# Designing a nanobody against a Clostridium ComFB family protein

A lone tyrosine, set in a loop just past the end of a helix, marks this site on the late competence development ComFB family protein from Clostridium. The surface around it is mostly helical. The binder is a 117-residue nanobody (VHH), and the target sequence may represent a single domain. All structures and binding outcomes described here come from computational prediction, not from experiment.

Target sequence: MSREFLNYSEVIVKNLLDKLLLSYSDICKCEKCKADMMALSLNYVKPRYVVSEKGQLYTKAQTEINHGEMVVITSSVLRAIEVVSANPRHD

Starting nanobody: EVQLVESGGGLVQPGGSLTLSCAASGFTVSDHHMAWYRQAPGKKRELVAFIFIDGETNYMDSVKGRFTISRDNAKNSVYLQMNSLRAEDTAVYYCAAVDLKRKALSWGQGTLVTVSS

Folding the sequences together gives this model.
């Protein structure tokens, strides 16, 4: 099948996490800690499954996530950073 | 050393306007994501407006079109312009910086906004 589906909230959370981590200098940003931050964030973010064709999103998922939803997602990612950075679980 | 001081709160009638200011010291505001949060009595503190390092902004739905977050790098300050105020906007408003210390956010002491007829 040339069609795939994905949870667009993962894309949004990953992009937000990377942008937010730019202003942190005194916390661990290793891939394990980032994965923990992703997982914790996504458990508090509404899933948004979309279909991808030819590597393009044909739904308006980006335009349907309004500013208010982005604020809620941002708050969830900030909380996840606080929780994970306080007790890192990396080797 | 990091300090955020909010000002500009007060009593205002529904439909009125206020400008909140946040003076920062100990860091450069343009190097950080900045935010305004608010907390109404008996409720959790909630993110109201966010400005990223690159200047992109996000707002909660209930304030979109009414509130504007901005920054003035020369004054090392962040602002929240609040228009068309409603009773539900009554809260203590906090400026926050995404902090490089072991905390996710650094906060000011807050400024009270009361919207009442």
């Amino acid at each position: 099948m040339s069609r795939e589906f994905l949870n667009y909230s993962e894309v949004i959370v990953k992009n937000l996490l990377d942008k937010l981590l730019l202003s942190y200098s005194d916390i661990c940003k290793c891939e394990k800690c980032k994965a923990d931050m992703m997982a914790l964030s996504l458990n508090y973010v509404k899933p948004r499954y979309v279909v991808s064709e030819k590597g393009q999103l044909y739904t308006k998922a980006q335009t349907e996530i309004n500013h208010g939803e982005m604020v809620v997602i941002t708050s969830s990612v900030l909380r996840a950073i606080e929780v994970v950075s306080a007790n890192p679980r990396h080797d | 050393e990091v300090q955020l001081v909010e000002s500009g709160g007060g009593l205002v009638q529904p439909g009125g306007s206020l400008t909140l200011s946040c003076a920062a010291s100990g860091f450069t505001v343009s190097d950080h994501h900045m935010a305004w949060y608010r907390q109404a009595p008996g409720k959790k503190r909630e993110l109201v407006a966010f400005i990223f390092i690159d200047g992109e902004t996000n707002y909660m739905d209930s304030v979109k079109g009414r509130f504007t977050i901005s920054r003035d790098n020369a004054k090392n300050s962040v602002y929240l312009q609040m228009n068309s105020l409603r009773a539900e906007d009554t809260a203590v408003y906090y400026c926050a910086a995404v902090d490089l210390k072991r905390k996710a956010l650094s906060w000011g002491q807050g400024t009270l906004v009361t919207v009442s007829s």

Residues are numbered sequentially along each chain, not by an antibody scheme. Each round makes a mutation in the current lead, the best nanobody so far, and is judged against it.

## CDR2 and the base of CDR3

Round 1 makes Y59R in CDR2. The starting nanobody has no reliable placement on the target, so the tyrosine has no assignable partners. Predicted binding stays about the same, and the mutation is not kept. Trading the aromatic ring for a positive charge leaves the placement unresolved.

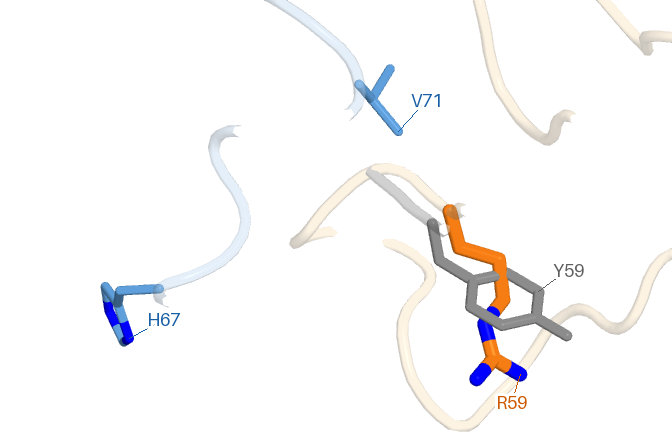
Y59R is shown near target H67 and V71, with the old side chain gray, the new one orange and target residues blue. Throughout, dashed lines are the polar contacts of just the one model drawn; the description keeps to bonds found in a majority of the models.

Round 2 tries F52L, also in CDR2, where the phenylalanine's contacts are likewise unknown. The mutation is predicted to diminish binding. The leucine variant does not settle on the target either, so no contact explains the loss.

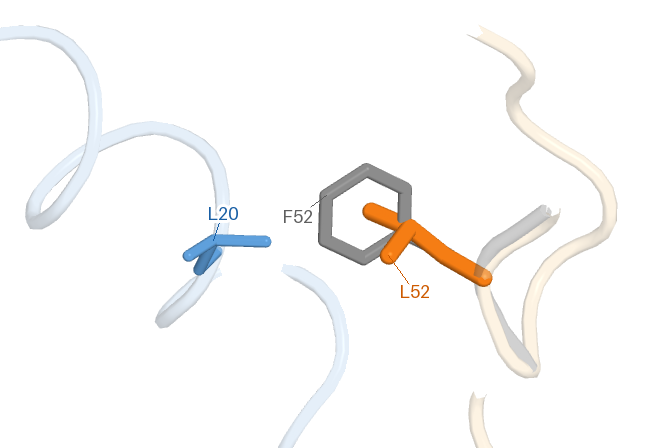
F52L is shown near target L20, with the old binder laid onto the new pose.

In round 3, V98A shortens a valine at the base of CDR3 whose partners are also undefined. This is predicted to boost binding, and the variant becomes the current lead. The nanobody now takes a definite position, with its A98 against target Y24. The smaller side chain may leave room for the tyrosine ring.

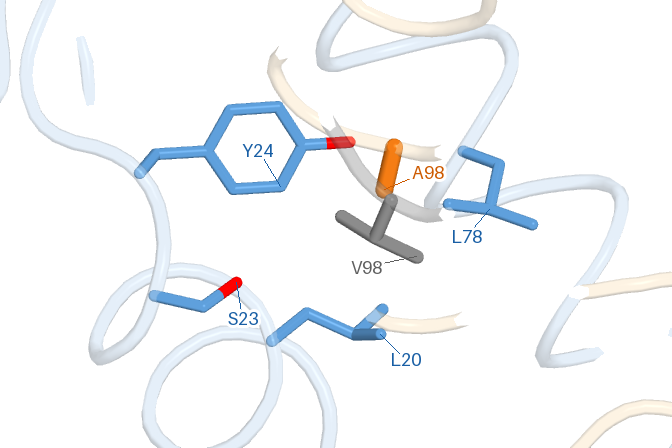
V98A is shown with target L20, S23, Y24 and L78.

## The helical face and its edges

Round 4 makes F50Y in CDR2, where the phenylalanine rests against target L20, T74 and L78. The added hydroxyl is predicted to diminish binding sharply. The complex loses its defined arrangement, plausibly because this largely nonpolar patch has no room for an extra polar group.

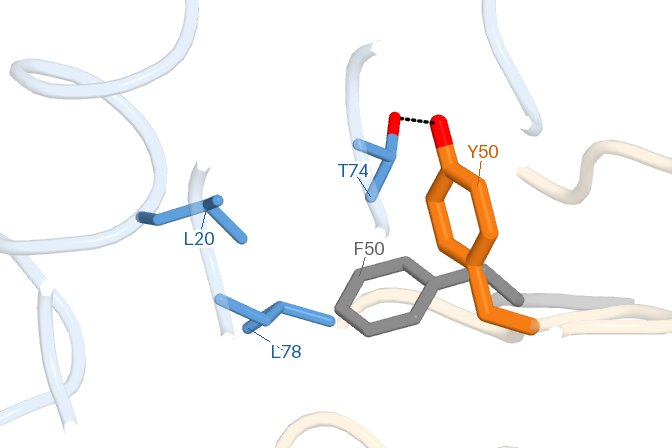
F50Y is shown with target L20, T74 and L78.

Round 5 tests A104M in CDR3. The alanine touches target I81 and E82, and its backbone hydrogen-bonds to target Y24. Methionine is predicted to diminish binding. No dependable placement remains, which suggests that the long side chain is hard to fit beside this helix.

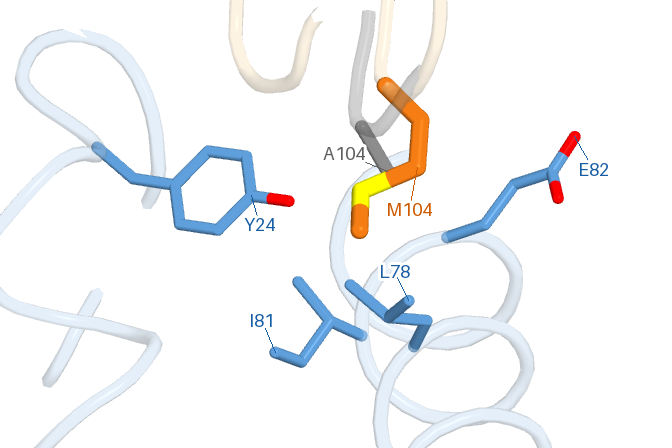
A104M is shown with target Y24, L78, I81 and E82.

H33M, in round 6, replaces a CDR1 histidine that lies against target L20 and S23, hydrogen-bonding to the leucine's backbone and to the serine. The prediction is diminished binding. The nanobody's position becomes uncertain, perhaps because methionine cannot reproduce the ring's hydrogen bonds.

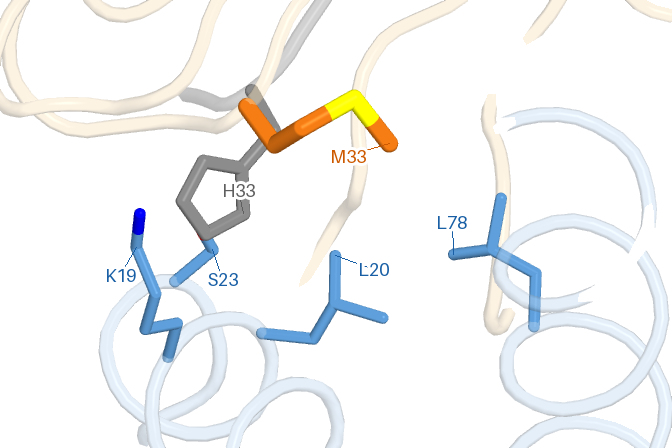
H33M is shown with target K19, L20, S23 and L78.

Round 7 makes Y59F, at a tyrosine that only grazes target H67, G68 and V71. Predicted binding is essentially unchanged, and the current lead stands. Phenylalanine brushes the same residues, so the hydroxyl appears to contribute little.

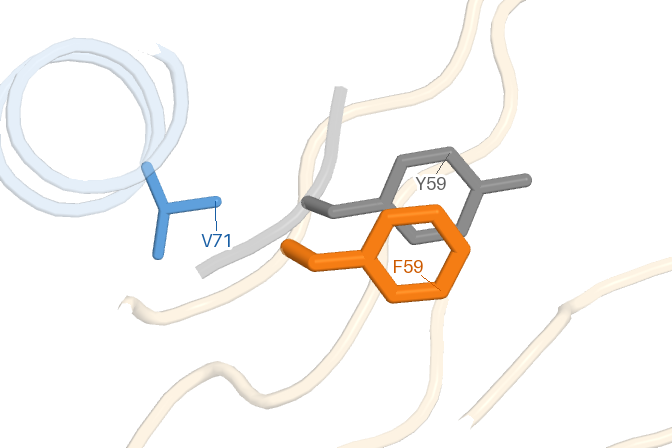
Y59F is shown beside target V71.

In round 8, F50M replaces the ring that meets target L20, T74 and L78 with a flexible chain. It is predicted to diminish binding. Methionine reaches both leucines but loses the threonine. Taken with the tyrosine result, this suggests that the patch prefers a broad, wholly nonpolar ring.

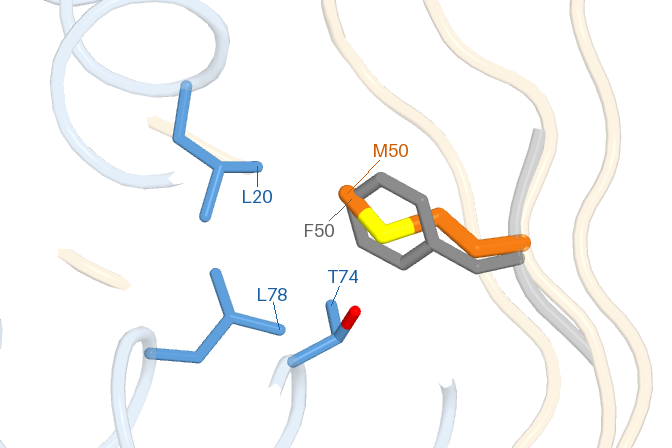
F50M is shown with target L20, T74 and L78.

Round 9 tries A104I, at the alanine that meets target I81 and E82 and bonds through its backbone to target Y24. Binding is predicted to hold level, so alanine stays. Isoleucine keeps those contacts and also leans on target Y24, while nanobody N58 reaches target M70. A compact, branched side chain seems to fit better than methionine, though the extra contacts bring no clear benefit.

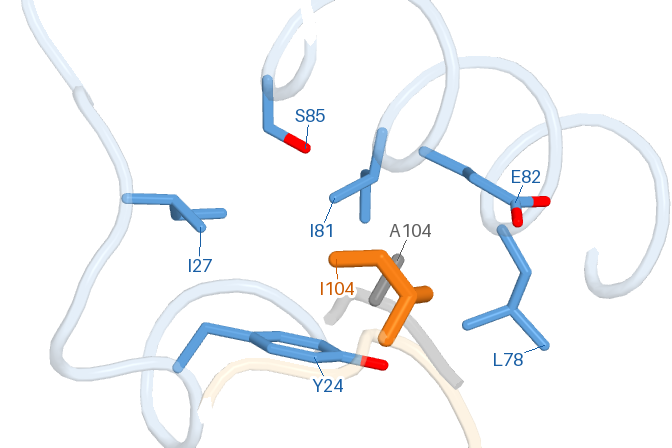
A104I is shown with target Y24, I27, L78, I81, E82 and S85.

Round 10 makes D54W in CDR2, where the aspartate forms a salt bridge with target K19. Tryptophan is predicted to diminish binding greatly. The variant has no trustworthy position on the target. Losing the charge pair and adding a bulky ring may both contribute.

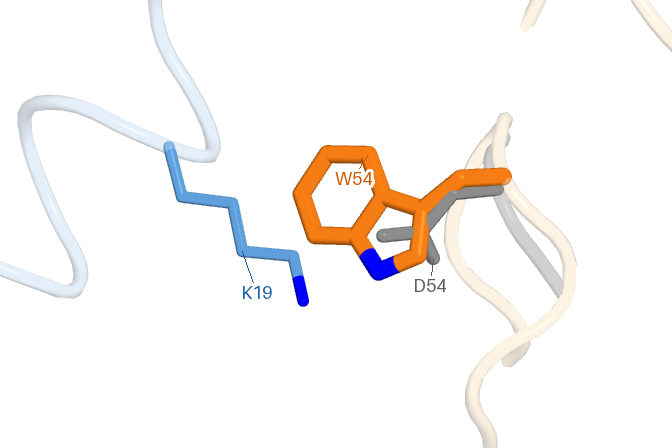
D54W is shown near target K19, with the variant laid onto the earlier design's pose.

## The tyrosine loop and its neighbors

Round 11 introduces D99M in CDR3. The aspartate touches target Y24 and hydrogen-bonds to the backbone and side chain of target S25, with the negative charge of target D26 close by. The mutation is predicted to boost binding strongly, and it joins V98A in the current lead.

The new methionine nestles against target L21, I27 and I81. Nanobody K101 gains backbone-to-backbone hydrogen bonds with target D26 and I27, and nanobody L105 meets target L78. The hydrogen bonds from nanobody H33 to target S23 and from nanobody A104 to target Y24 disappear. Relief of charge repulsion and new hydrophobic packing probably outweigh the lost bonds, although this round cannot separate the two effects.

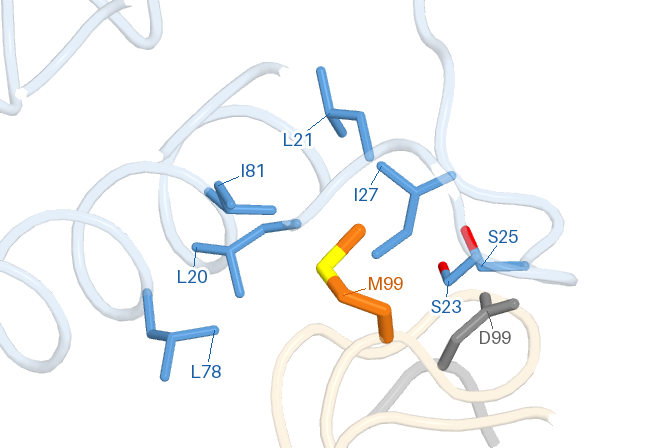
D99M is shown with target L20, L21, S23, S25, I27, L78 and I81.

In round 12, D31E lengthens a CDR1 aspartate that lightly brushes target S23 and Y24. There is no appreciable change in predicted binding, and the mutation is set aside. Glutamate lies against target Y24, while nanobody D61 loses its packing against target G68. These small changes may offset each other.

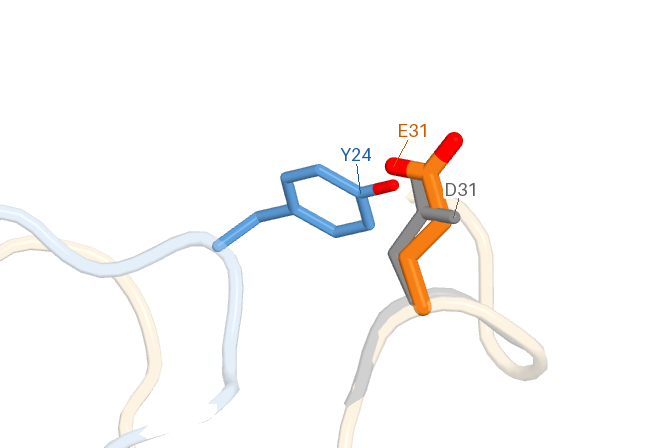
D31E is shown beside target Y24.

Round 13 makes A104M in the lead that now carries M99, where the alanine still touches target I81 and E82. It is predicted to diminish binding severely. Methionine keeps both partners, but the nanobody framework loses contacts: L47 with target S75, K64 with target H67, and the hydrogen bond from D61 to the backbone of target G68. The long side chain may tilt the nanobody and loosen the far side of the interface.

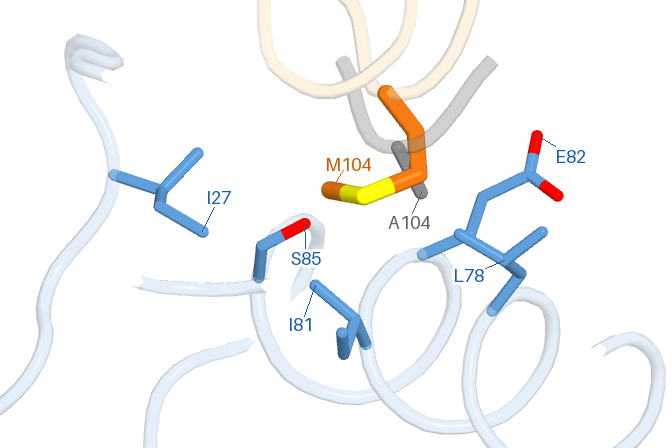
A104M is shown with target I27, L78, I81, E82 and S85.

Round 14 tests D31S, at the aspartate that skims target S23 and Y24. Serine is predicted to diminish binding. It keeps only a faint contact with target S23. Nanobody H33 and I53 gain contacts with target S23 and L22, respectively, but nanobody L47, F50 and M99 part from target S75, L78 and L21. Since glutamate is tolerated, a negative charge here may help indirectly, though no salt bridge accounts for it.

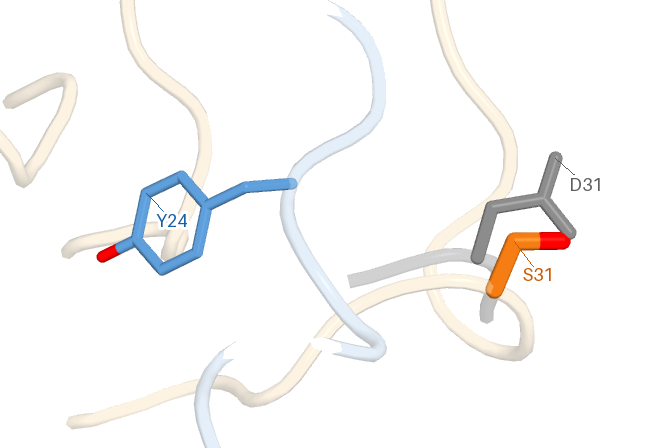
D31S is shown beside target Y24.

## CDR2 and CDR1 along the helices

Y59M is the mutation in round 15. In the current lead, the tyrosine's backbone hydrogen-bonds to that of target G68. Binding is predicted to diminish. The backbone bond survives and nanobody H32 and H33 gain hydrogen bonds to target S23, but nanobody L47, K64 and M99 lose their respective contacts with target S75, H67 and L21. Given the earlier tolerance of phenylalanine, an aromatic ring may help support this edge of the nanobody.

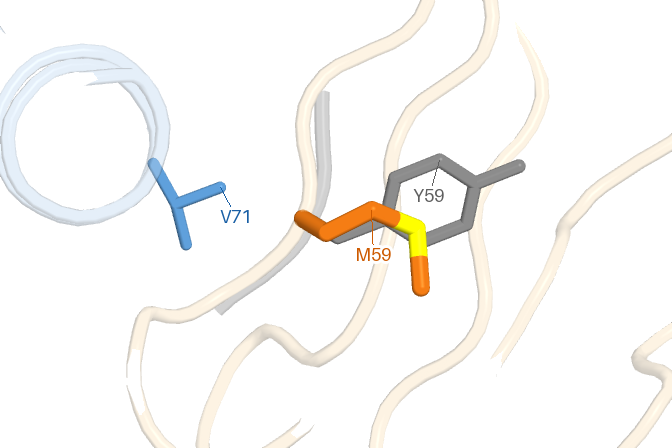
Y59M is shown beside target V71.

Round 16 makes F52Y, at a ring that lies across target L16, K19 and L20. The mutation is predicted to diminish binding. Tyrosine retains those partners and even adds a hydrogen bond to target T74. That bond may not repay the cost of taking the hydroxyl out of water.

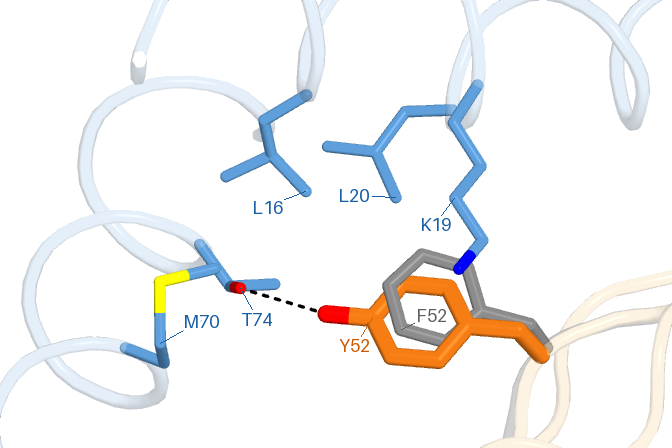
F52Y is shown with target L16, K19, L20, M70 and T74.

In round 17, H33L replaces the histidine that sits against target L20 and hydrogen-bonds to its backbone. Leucine is predicted to diminish binding markedly. It still touches that residue and gains a backbone hydrogen bond to target S23, but the side-chain bond is gone. Nanobody F50 leaves target L20 and L78 for V71, nanobody I53 loses target S23, and nanobody N58 gains target M70. As with methionine, nonpolar bulk seems unable to replace a hydrogen bond that keeps the surfaces aligned.

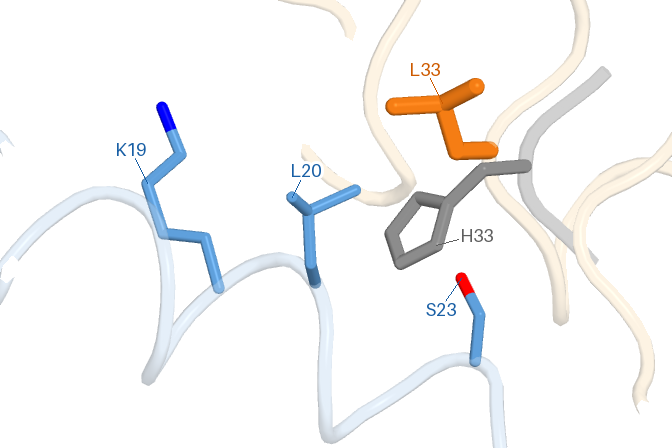
H33L is shown with target K19, L20 and S23.

## The CDR3 backbone

Round 18 makes A104P, at the alanine seated against target I81 and E82. The prediction is heavily diminished binding. Proline makes no lasting contact, and nanobody M99 comes away from target L21, I27 and I81, although nanobody H32 and H33 gain hydrogen bonds to target S23. Proline restricts the backbone and lacks an amide hydrogen, so it probably distorts CDR3.

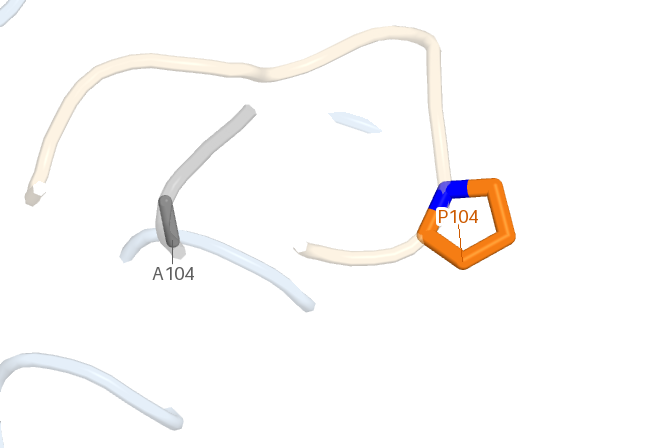
A104P is shown with the old binder laid onto the new pose and no target residue close enough to draw.

Round 19 tries L100G, at a CDR3 leucine in only glancing contact with target S25. Glycine is predicted to boost binding and is carried forward. It lightly touches target Y24, D26 and I27. Nanobody H32 and H33 gain hydrogen bonds to target S23, while nanobody L47, F50 and F52 lose contact with target S75, L78 and L20, respectively. The same bonds appear in variants predicted to bind less well, so they cannot explain the gain alone. Glycine's flexibility may let CDR3 settle more easily beside the target loop.

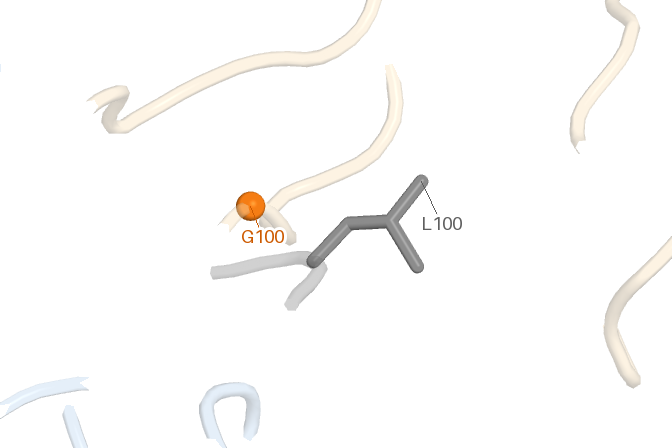
L100G is shown with no target residue close enough to draw.

## The whole interface

The best design carries V98A, D99M and L100G. Together, these CDR3 mutations are predicted to boost binding greatly over the starting nanobody, and the modelled interface is well defined.

Final nanobody: EVQLVESGGGLVQPGGSLTLSCAASGFTVSDHHMAWYRQAPGKKRELVAFIFIDGETNYMDSVKGRFTISRDNAKNSVYLQMNSLRAEDTAVYYCAAAMGKRKALSWGQGTLVTVSS

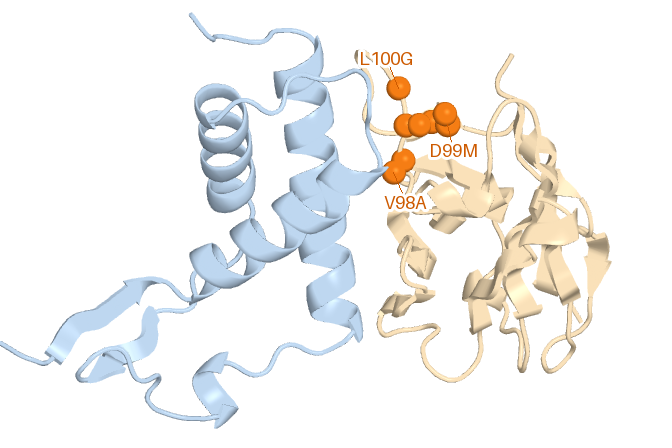
The final complex is shown with the target pale blue, the binder pale orange and the side chains that differ from the start as orange spheres.

Beside the target's Y24 loop, the predictions favor small or uncharged residues at nanobody positions 98 to 100: alanine against the tyrosine, methionine in place of an acid near target D26, and then a flexible glycine. The packing that M99 makes on its introduction is not among the final design's steady contacts, so removing the charge may be its more durable contribution. Nanobody position 104, against target L78, I81 and E82, suits alanine and tolerates isoleucine in an earlier lead, while methionine and proline are disfavored.

On the helices, the predictions favor phenylalanine at nanobody position 50, against target L20 and T74, and at position 52, against target L16 and K19. They also favor histidine at 33, bonding to the target backbone at K19 and L20, and aspartate at 54, which joins nanobody E56 in pairing with target K19. At the nanobody's edges, an acid is preferred at 31 and an aromatic ring at 59.

The changes to avoid, by these predictions, are adding a hydroxyl to either phenylalanine, swapping those rings for nonaromatic chains, and replacing nanobody H33 or D54 with hydrophobic bulk. An added hydrogen bond or packing contact is not enough reason to keep a mutation, especially when the rest of the interface shifts to accommodate it.